# Reading a Nanobody Interface, One Mutant at a Time

The target is a DUF3870 domain-containing protein from Bacillaceae, with the sequence: MGQPTLLITAYAKAPQNTSMYENYKYAGMVLEIHKESHIIINAEFTFLTTLAQDFFKRMIVGFDFSKDIDSLIENIKTDFLAPSQQSVIVALKIAHQRYKDSLEERNKNSRG

The binder is a nanobody, and its starting sequence is: QVQLQESGGGLVQPGGSLRLSCAASGDNFDNLVVGWYRQAPGHQRELVAVKSSGPNTWYTESVKGRFTISRDNARKMVYLQMNSLKPEDTAVYYCNAIDVSGGVGSPRREQYWGQGTQVTVSS

Computed backbone of the complex, before any changes:
Amino acid sequence: MGQPTLLITAYAKAPQNTSMYENYKYAGMVLEIHKESHIIINAEFTFLTTLAQDFFKRMIVGFDFSKDIDSLIENIKTDFLAPSQQSVIVALKIAHQRYKDSLEERNKNSRG
Amino acid sequence: QVQLQESGGGLVQPGGSLRLSCAASGDNFDNLVVGWYRQAPGHQRELVAVKSSGPNTWYTESVKGRFTISRDNARKMVYLQMNSLKPEDTAVYYCNAIDVSGGVGSPRREQYWGQGTQVTVSS
């Protein structure tokens, strides 16, 4: 019986002159994804406050990560008004590509 | 420990509706990712719907627009509203839960299953 979830991690450099850059240097993202449905079931981020971490977690949890993420990116642009916004978007795009690549590899193995 | 018990299955005509219920026992309901699977005779069990703690849901393609998963945290209940039922929906439906308490990267996630409830769609 295999694990029902997997982890995807991604980092992007924080913009200079932000509190994230001064404390972390990077926008970090760890996602736990349900393998069968592709939904994000848990997430952690390198934010300075638990309020910001909880807000972003609520925004992203439940999203189908196998689909186009443009709507999620638009939600971030609209509702997450912070100097780290662009770095978070970059990290999210990296995580998404890594997940899509993992799905492609899984499909090749199931056909082979 | 979480225990799950399904109810609400039955016989229904094509085009009809049923609402499945899943009662969860235990203290950890808010930290469950909940879902419904189904298994028809001679077929593999397939995932039908998932509801996480967040606002979004997931549905397999064949039930989109017809089935709705929901949860009631106060009553520790999971529901599957099934509308516009087709003979192809005939199966035993199982409630499923994955415990996601703890942080990302926590050790092995516990997974729980109900005993199943039969849904039969026929004329």

Every structure and every binding effect described here is computed, not measured, and residues are numbered sequentially along each chain as shown.

## Gly103Pro

What happens when Gly103, in the binder's long CDR3 loop, becomes proline?

This mutation is predicted to be strongly advantageous. Little changes at the site itself: glycine and proline alike only graze the target's Asn42 and Glu44. The difference appears elsewhere, because the whole nanobody shifts on the target. The binder's Ser52 side chain now hydrogen-bonds to the backbone of the target's Val61 and packs against it, and the Asn56 side chain reaches the backbone of Met59. In exchange, Val33 loses its packing on Ile41, and Tyr37 loses its hydrogen bond and packing with Glu36. Proline is stiffer than glycine, so it may favor a loop shape that suits the new placement. Pro103 is carried forward, and this mutant becomes the incumbent.

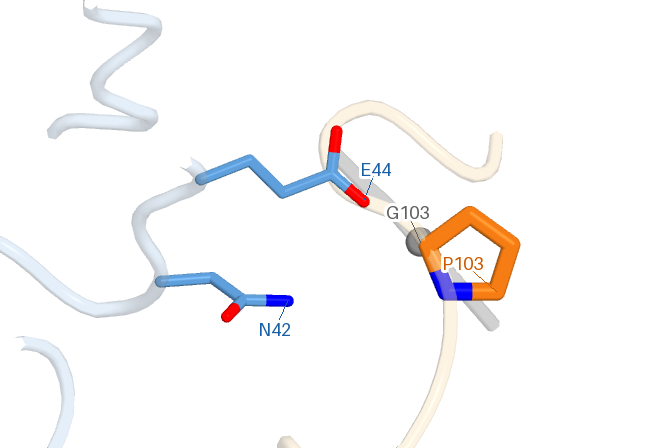
Close-up of Gly103Pro, with the old side chain in gray, the new one in orange and the target's Asn42 and Glu44 in blue. These views use one predicted model apiece and draw its polar contacts as dashes; some don't hold up in repeat predictions, and the text doesn't count them.

## Pro107Leu

Further along CDR3 sits Pro107. What does leucine do in its place?

Predicted affinity decreases sharply. In the incumbent, the backbone of Pro107 hydrogen-bonds to the target's Gln3. With leucine, the model no longer places the nanobody confidently, so there are no reliable new contacts to compare. Leucine is also nonpolar, so greasiness is not what is missing; the loss of proline's stiffness is a possible reason. The incumbent stays.

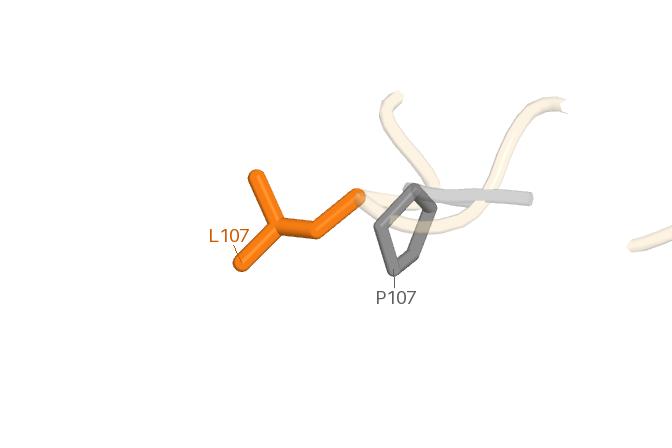
Close-up of Pro107Leu, where no target residue is close enough to be drawn.

## Asp30Arg/Ser53Leu/Gln111Glu

Three mutations now arrive together: Asp30Arg in CDR1, Ser53Leu in CDR2 and Gln111Glu near the end of CDR3. How does the combination fare?

It is predicted to be highly damaging. Beforehand, Asp30 has no lasting contact with the target, Ser53 only brushes Arg58, and the Gln111 side chain hydrogen-bonds to the backbone of Gly2. Afterwards the predicted placement is too uncertain to read. Only Gln111 has a substantial contact to lose, but the three changes cannot be separated, so none can be blamed. The incumbent is unchanged.

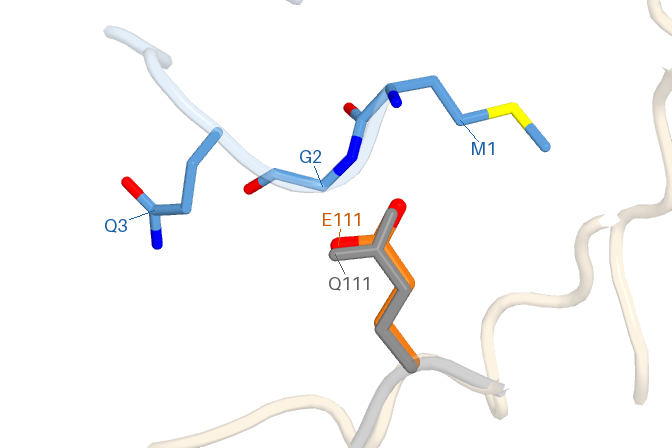
Close-up of Gln111Glu, with the mutant laid onto the earlier design's pose, near the target's Met1, Gly2 and Gln3.

## Pro55Met/Trp58Leu/Pro103Tyr

What if CDR2 takes Pro55Met and Trp58Leu while CDR3 takes Pro103Tyr?

Predicted affinity falls by a large amount. In the incumbent, Trp58 packs on the target's Ser37, Ile39 and Asp64 and also hydrogen-bonds to Asp64. Pro55 lightly touches Arg58 and Met59, and Pro103 does the same with Asn42 and Glu44. The mutant has no trustworthy placement. Leucine is smaller than tryptophan, is not aromatic and has no side-chain group that can hydrogen-bond, so Trp58Leu is a plausible contributor, though not an isolated one. The incumbent remains in place.

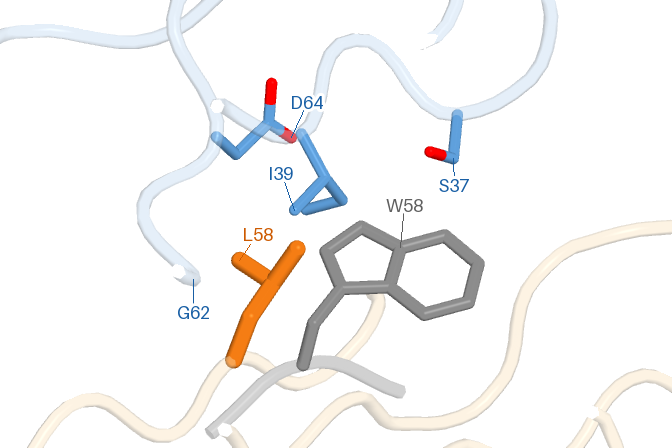
Close-up of Trp58Leu, with the target's Ser37, Ile39, Gly62 and Asp64.

## Asn96Ile/Val100Asn/Gly102Tyr

All three of these mutations lie in CDR3. What do they do as a set?

They are predicted to be damaging, though less severely than the previous combination. Curiously, the contacts look healthy. Asn100 keeps the backbone hydrogen bond to the target's Lys57 that Val100 makes, while its side chain adds one to the backbone of Ile41 and packs on Asn42. Tyr102 preserves glycine's backbone hydrogen bond to Asn42, and the binder's Val104 gains a backbone hydrogen bond to Glu44. The only listed loss is a faint touch between residue 96 and Met1. These contacts do not explain the decline, a reminder that counting interactions is not enough. The incumbent holds.

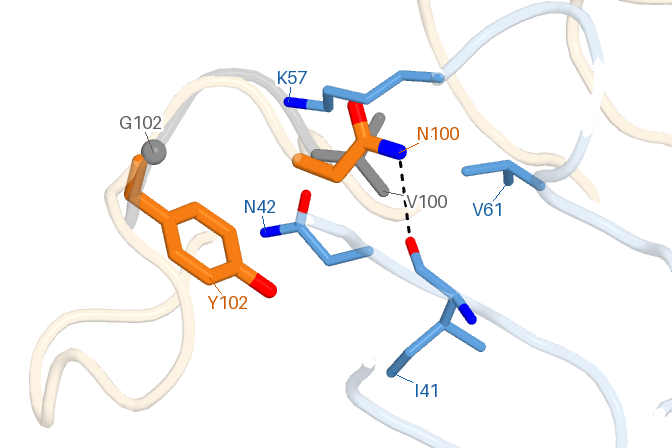
Close-up of Val100Asn and Gly102Tyr, with the target's Ile41, Asn42, Lys57 and Val61.

## Ser53Thr/Asn56Arg/Val104His

Consider two CDR2 mutations, Ser53Thr and Asn56Arg, joined by Val104His in CDR3. Where does the prediction go?

It goes down, and by a wide margin. The incumbent's Asn56 is busy: its side chain hydrogen-bonds to the backbones of the target's Met59, Ile60 and Val61, and it packs on Val61, Gly62 and Phe63. Val104 packs on Val30, Glu32, Asn42, Ala43 and Glu44, whereas Ser53 just brushes Arg58. No dependable arrangement survives in the mutant. Arginine is much larger than asparagine and may not fit such a closely engaged spot, but Val104His could matter as much. None of the three is kept.

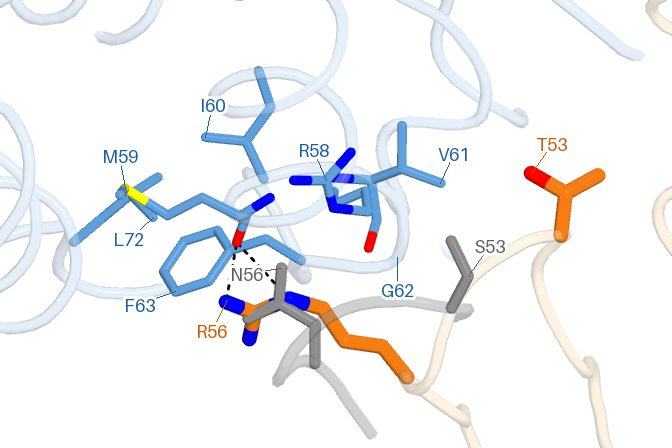
Close-up of Asn56Arg and Ser53Thr, with the target's Arg58, Met59, Ile60, Val61, Gly62, Phe63 and Leu72.

## Ser101Gly/Pro103Gly/Pro107Gly

What if three CDR3 positions, 101, 103 and 107, all become glycine?

The mutant is predicted to be severely damaging. This time the new pose can be read, and it moves back toward the starting arrangement. Val33 again packs on the target's Ile41, and Tyr37 regains its hydrogen bond and packing with Glu36. Meanwhile Ser52 lets go of Val61, and Asn56 loses its hydrogen bond to the Met59 backbone. Residue 107 no longer hydrogen-bonds to Gln3, and residue 101 loses its light touch on Lys57. The reversal fits the idea that Pro103 favors the better placement, although the other two glycines may share the blame. The incumbent keeps its prolines.

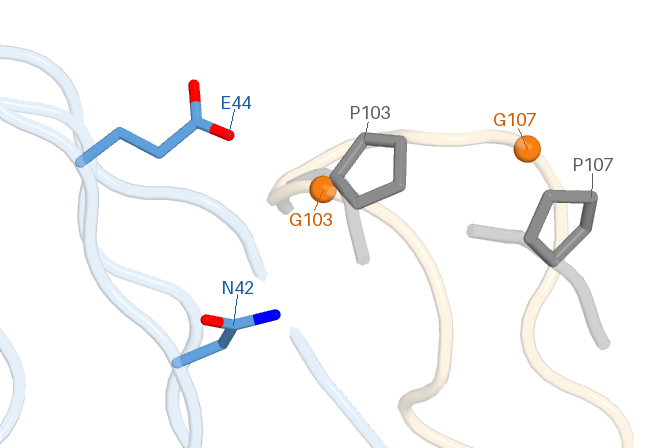
Close-up of Pro103Gly and Pro107Gly, with the target's Asn42 and Glu44.

## Val104Pro/Pro107Glu/Gln111Glu

Now CDR3 receives Val104Pro, Pro107Glu and Gln111Glu. Is this a better set?

No: a large drop in affinity is predicted. The incumbent's Val104 packs broadly on the target's Val30, Glu32, Asn42, Ala43 and Glu44. The backbone of Pro107 hydrogen-bonds to Gln3, and the side chain of Gln111 bonds to the backbone of Gly2. The mutant offers no settled pose with which to compare them. Pro107 is a reasonable suspect, since replacing it alone with leucine is also predicted to be harmful, but the combination does not prove it. The incumbent carries on.

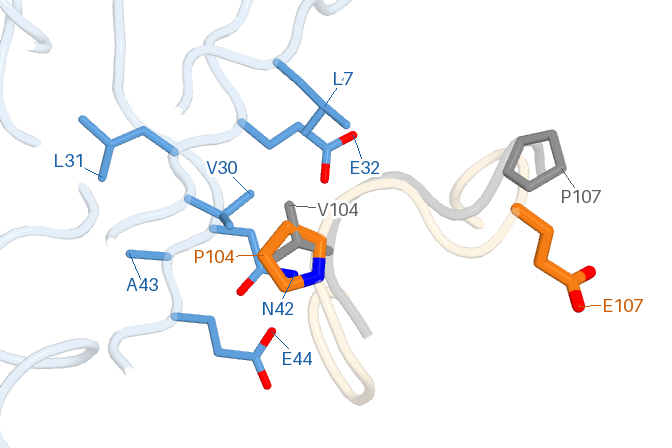
Close-up of Val104Pro and Pro107Glu, with the target's Leu7, Val30, Leu31, Glu32, Asn42, Ala43 and Glu44.

## Gly105Arg

Gly105 is another CDR3 residue. How does the design respond to arginine here?

Badly, according to the model: this single mutation is predicted to be very damaging. The backbone of Gly105 hydrogen-bonds to the target's Glu32. Arginine's positive charge might seem a natural partner for that negative residue, yet the predicted complex loses its definition. A likely reason is size, as a long side chain now has to fit where glycine has none. Gly105 stays in the incumbent.

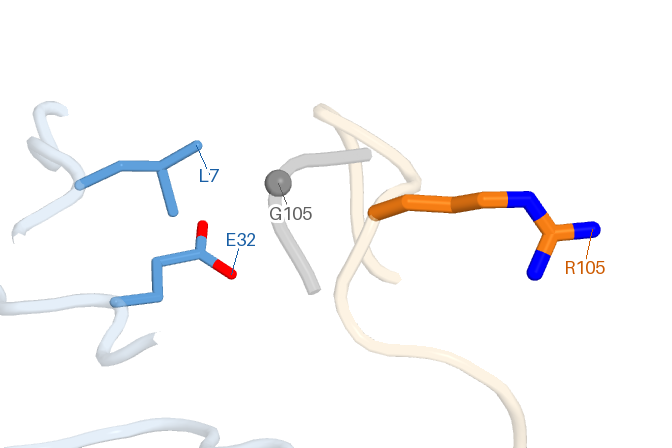
Close-up of Gly105Arg, with the mutant laid onto the earlier design's pose, near the target's Leu7 and Glu32.

## Ser52Gly/Ile98Leu/Val104Pro

What follows from Ser52Gly in CDR2 combined with Ile98Leu and Val104Pro in CDR3?

Predicted affinity decreases greatly. Each original residue has real work to do. The Ser52 side chain hydrogen-bonds to the backbone of the target's Val61 and packs there, Ile98 packs on Met1 and Ile41, and Val104 covers the stretch from Val30 to Glu44 described above. The mutant's placement is too doubtful to show which of these contacts fails first, so the cause stays open. The incumbent is retained.

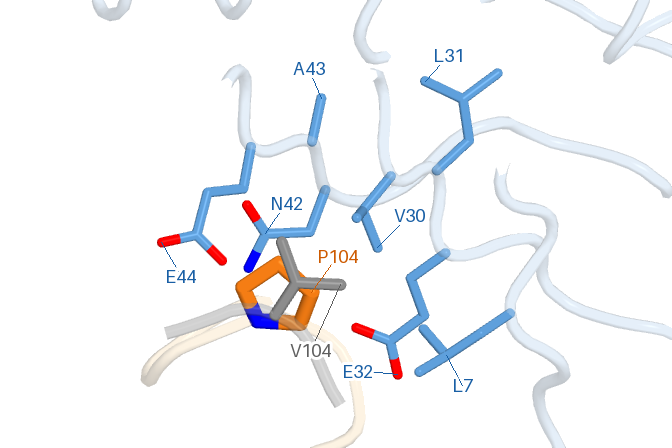
Close-up of Val104Pro, with the target's Leu7, Val30, Leu31, Glu32, Asn42, Ala43 and Glu44.

## Ser52Gly/Pro103Gly/Val104Pro

Suppose Ser52Gly and Val104Pro are instead paired with Pro103Gly. What changes?

The outcome is again predicted to be heavily damaging. Ser52 and Val104 have the same contacts at stake as before, while Pro103 merely skims Asn42 and Glu44. No confident arrangement emerges. Returning residue 103 to glycine undoes a mutation that was favorable by itself, which may contribute, but the other two changes are not cleared. The incumbent does not move.

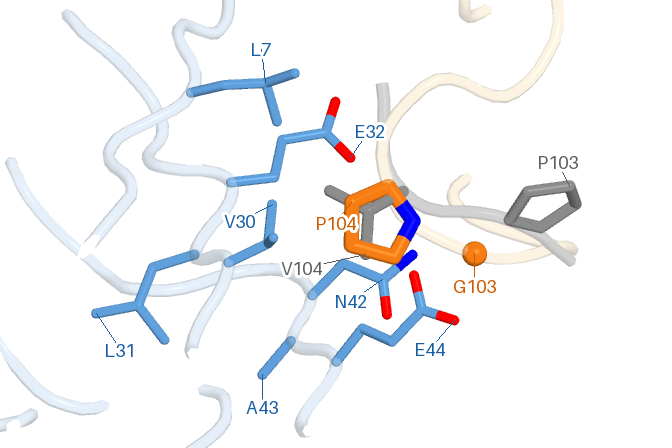
Close-up of Val104Pro and Pro103Gly, with the target's Leu7, Val30, Leu31, Glu32, Asn42, Ala43 and Glu44.

## Ser53Gln/Gly54Gln/Arg109His

Two CDR2 residues become glutamine, Ser53Gln and Gly54Gln, and CDR3 takes Arg109His. What is the effect?

A steep loss of affinity is predicted. Ser53 and Gly54 each make only slight contact with the target's Arg58. Arg109 does more, forming a salt bridge with Glu32 and packing on Ile41. The mutant's pose is unreliable. Histidine is shorter than arginine and usually uncharged, so a weakened attraction to Glu32 is a sensible inference, though the glutamines may also do harm. All three original residues remain.

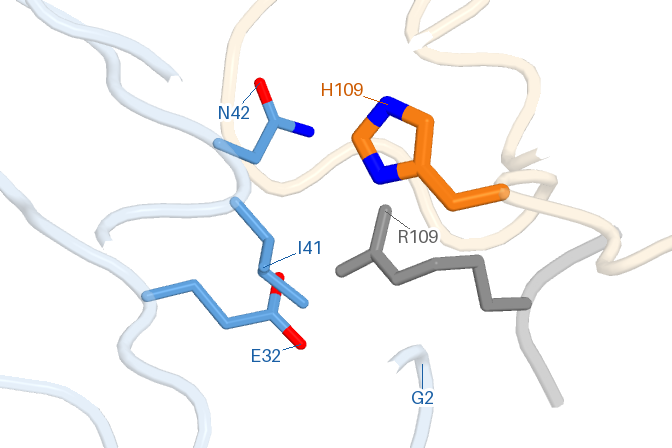
Close-up of Arg109His, with the mutant laid onto the earlier design's pose, near the target's Gly2, Glu32, Ile41 and Asn42.

## Val100Ile/Pro107Gly/Gln111Glu

What does CDR3 make of Val100Ile, Pro107Gly and Gln111Glu together?

The combination is predicted to be damaging, though not among the most severe cases. Ile100 packs on the target's Ile41 but gives up the backbone hydrogen bond to Lys57. Gly107 loses its bond to Gln3, and Glu111 swaps a hydrogen bond to the Gly2 backbone for faint touches on Pro4 and His34. Elsewhere, Leu47 packs on Ser37, Ile98 packs on His34, and Val104 gains a backbone hydrogen bond to Glu44. Against that, Asn56 loses its bond to the Ile60 backbone and its packing on Phe63, and Trp58 leaves Ser37. The lost polar contacts may outweigh the added packing. The incumbent is kept.

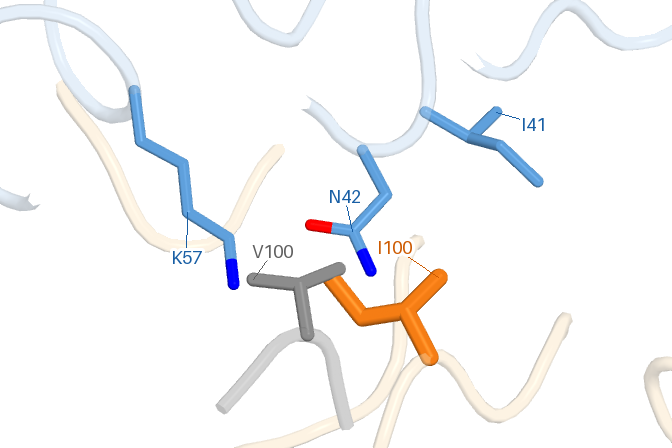
Close-up of Val100Ile, with the target's Ile41, Asn42 and Lys57.

## Asp30Arg/Ser52Gly/Ser53Leu

Asp30Arg and Ser53Leu return, this time with Ser52Gly rather than a change at 111. How does this mutant do?

It is predicted to be advantageous. Arg30 forms a salt bridge with the target's Asp54 and a backbone hydrogen bond to Arg58, even though it sits near Arg58's like charge. Leu53 packs on Lys57, Arg58 and Val61, where serine only brushed Arg58. Asn31 and the backbone of Gly54 also gain hydrogen bonds with Arg58, and Val100 packs on Asn42. There is a price: Gly52 loses serine's hydrogen bond to Val61, leaving light touches on Val61 and Gly62, and Asn56 no longer packs on Val61. Leucine's larger nonpolar surface plausibly helps, but the credit belongs to the set. All three mutations join Pro103 in the new incumbent.

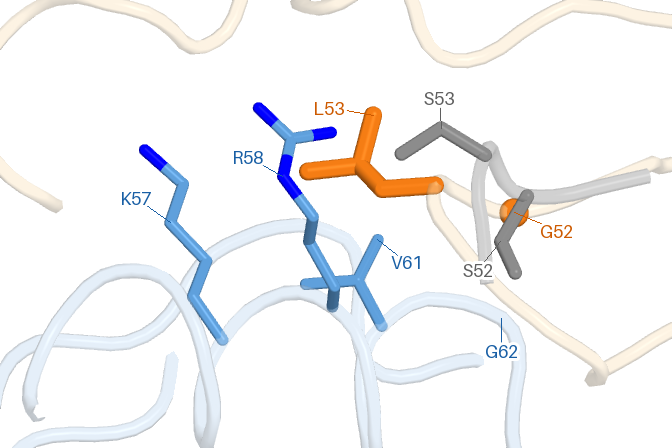
Close-up of Ser53Leu and Ser52Gly, with the target's Lys57, Arg58, Val61 and Gly62.

## Leu53Arg/Ser101Asn/Gly102Arg

What if the new Leu53 becomes arginine, alongside Ser101Asn and Gly102Arg in CDR3?

Predicted affinity decreases markedly. Leu53 was packing on Lys57, Arg58 and Val61, Ser101 was grazing Lys57, and the backbone of Gly102 was hydrogen-bonded to Asn42. The model gives no secure replacement for these contacts. Arginine at 53 would bring positive charge toward the target's positive Lys57 and Arg58, a likely source of repulsion, but its two companions cannot be excluded. Leu53 is retained with the rest of the incumbent.

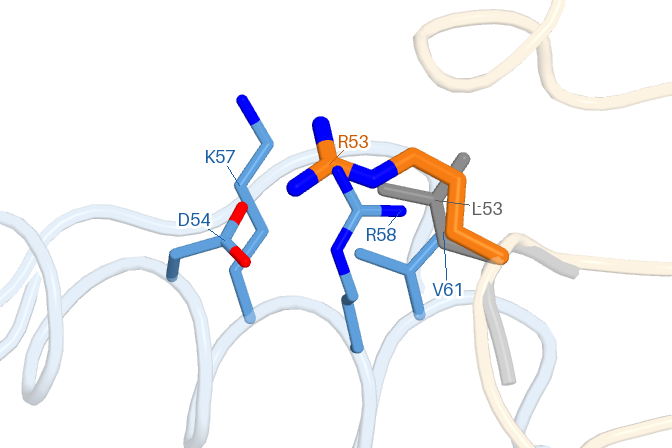
Close-up of Leu53Arg, with the mutant laid onto the earlier design's pose, near the target's Asp54, Lys57, Arg58 and Val61.

## Leu53Ile/Ile98Leu/Gly105Glu

Here leucine and isoleucine trade identities at two sites, Leu53Ile and Ile98Leu, while Gly105 becomes glutamate. What does the model say?

It calls the mutant strongly damaging. Leu53 packs as before, Ile98 packs on the target's Gly2, and the backbone of Gly105 hydrogen-bonds to Glu32. The altered complex cannot be placed with confidence. Bulk at 105 is a fair suspicion, since arginine alone is also predicted to be harmful there, but the two subtler swaps remain untested by themselves. The incumbent survives intact.

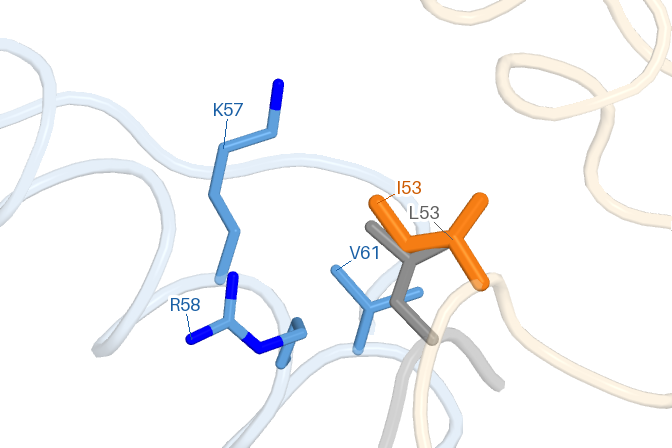
Close-up of Leu53Ile, with the target's Lys57, Arg58 and Val61.

## Val104Pro/Glu110Lys/Gln111Glu

Val104Pro and Gln111Glu come back, now with Glu110Lys beside them in CDR3. What is the result on this incumbent?

Predicted affinity increases. Pro104 still packs on the target's Val30, Asn42, Ala43 and Glu44, giving up only Glu32. Residue 110 makes no lasting contact either before or after. The Glu111 side chain hydrogen-bonds to the backbone of Met1, where glutamine only grazed Met1 and Gly2, and Arg109 gains a hydrogen bond to the Gly2 backbone. These added polar contacts may help, although no single mutation earns the credit. Pro104 and Glu111 had appeared only in unfavorable sets, so their value seems to depend on context. All three changes are carried forward in a new incumbent.

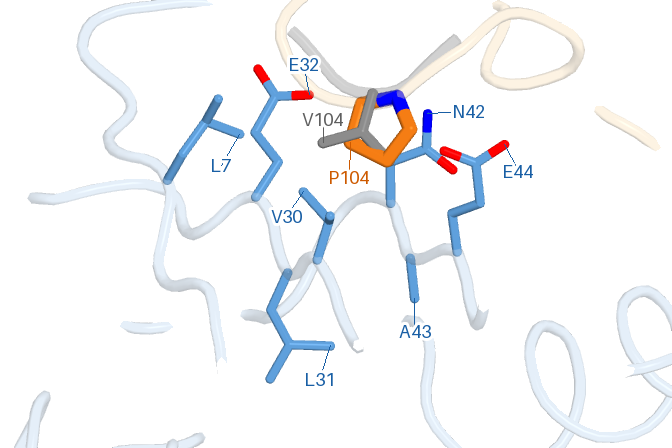
Close-up of Val104Pro, with the target's Leu7, Val30, Leu31, Glu32, Asn42, Ala43 and Glu44.

## Arg30His/Gly52Leu/Leu53Ala

What happens if the three positions altered together earlier change again, as Arg30His, Gly52Leu and Leu53Ala?

A large loss is predicted. In this incumbent, Arg30 is listed only as lying near the like charge of Arg58, Gly52 lightly meets Val61 and Gly62, and Leu53 packs on Lys57, Arg58 and Val61. The mutant's pose is not dependable. Alanine is much smaller than leucine and would offer less packing surface, which may be part of the cost. The incumbent stands.

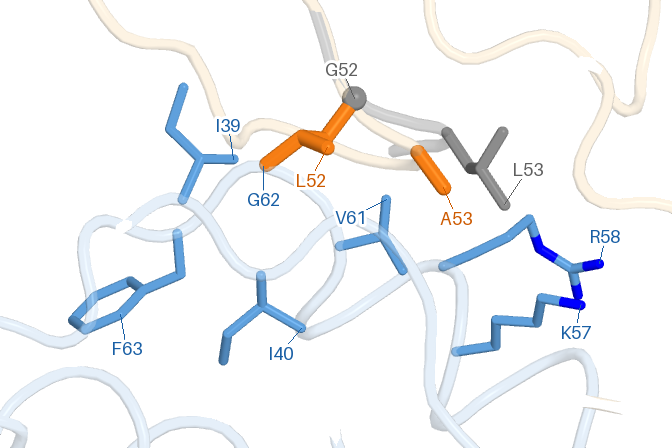
Close-up of Gly52Leu and Leu53Ala, with the mutant laid onto the earlier design's pose, near the target's Ile39, Ile40, Lys57, Arg58, Val61, Gly62 and Phe63.

## Ser101Gly

Ser101 has appeared only in combinations so far. What does glycine do there alone?

This mutation is predicted to be profoundly damaging. Locally, almost nothing happens: serine and glycine both just graze the target's Lys57. Farther away, Ile98 stops packing on Ile41, Arg109 loses its hydrogen bond to the Gly2 backbone, and Arg30 moves away from Arg58. Glycine's greater flexibility might disturb the loop, but the contacts do not fully account for so large an effect. Ser101 remains.

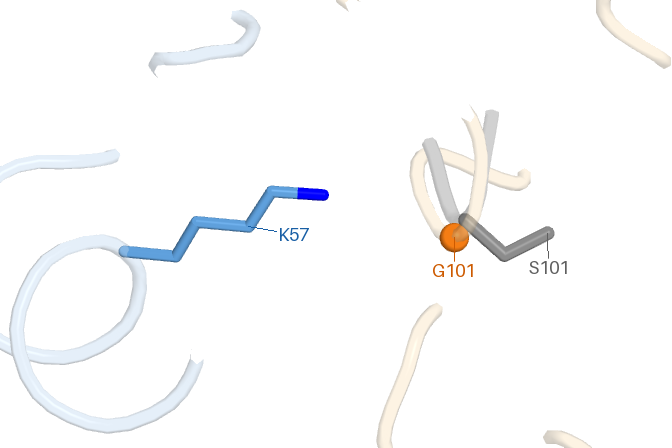
Close-up of Ser101Gly, with the target's Lys57.

## The design that remains

The best design is the last incumbent, which carries Asp30Arg, Ser52Gly, Ser53Leu, Gly103Pro, Val104Pro, Glu110Lys and Gln111Glu. Its predicted affinity is far better than that of the start, and its sequence is: QVQLQESGGGLVQPGGSLRLSCAASGDNFRNLVVGWYRQAPGHQRELVAVKGLGPNTWYTESVKGRFTISRDNARKMVYLQMNSLKPEDTAVYYCNAIDVSGPPGSPRRKEYWGQGTQVTVSS

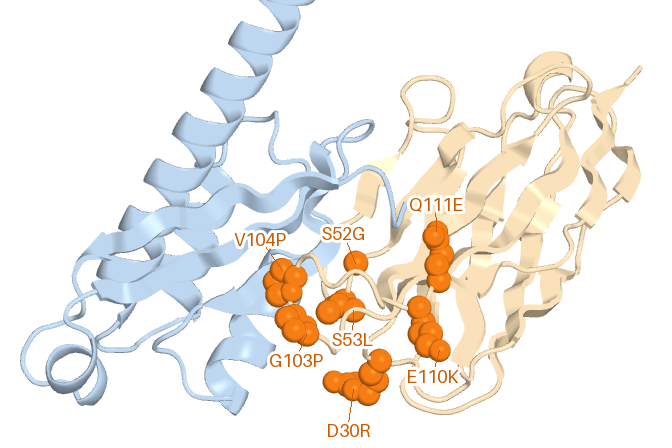
The whole final complex, with the target in pale blue, the binder in pale orange and the side chains that differ from the start as orange spheres.

## What this target wants from a binder

The predictions favor a CDR2 that combines nonpolar packing with compact polar contacts. Leu53 suits the surface formed by the target's Lys57, Arg58 and Val61; arginine, isoleucine and alanine all fare badly there, though always in company. Asn56 engages the backbones of Met59, Ile60 and Val61, while the aromatic Trp58 covers Ser37, Ile39 and Asp64. Each was replaced only once, within a losing set, so keeping them is prudent rather than proven.

In CDR3, shape appears to matter as much as contact. The clearest evidence comes from single mutations: proline is favored at 103, proline is preferred to leucine at 107, serine to glycine at 101, and glycine to arginine at 105. Nonpolar residues suit 98, 100 and 104, which meet the target's Met1, Gly2, Ile41 and Asn42, and the strand residues from Val30 to Glu44. Pro104, however, is favorable only in its final setting. Arg109 offers a positive charge to Glu32, and Glu111 can reach the Met1 backbone, but its benefit also depends on its neighbors.

What to avoid, on this evidence, is bulk at 105, extra positive charge at 53 and loosening of the CDR3 loop. Be equally wary of judging a mutation by its local contacts alone, or by one combination: several of the largest predicted effects come from residues that hardly meet the target.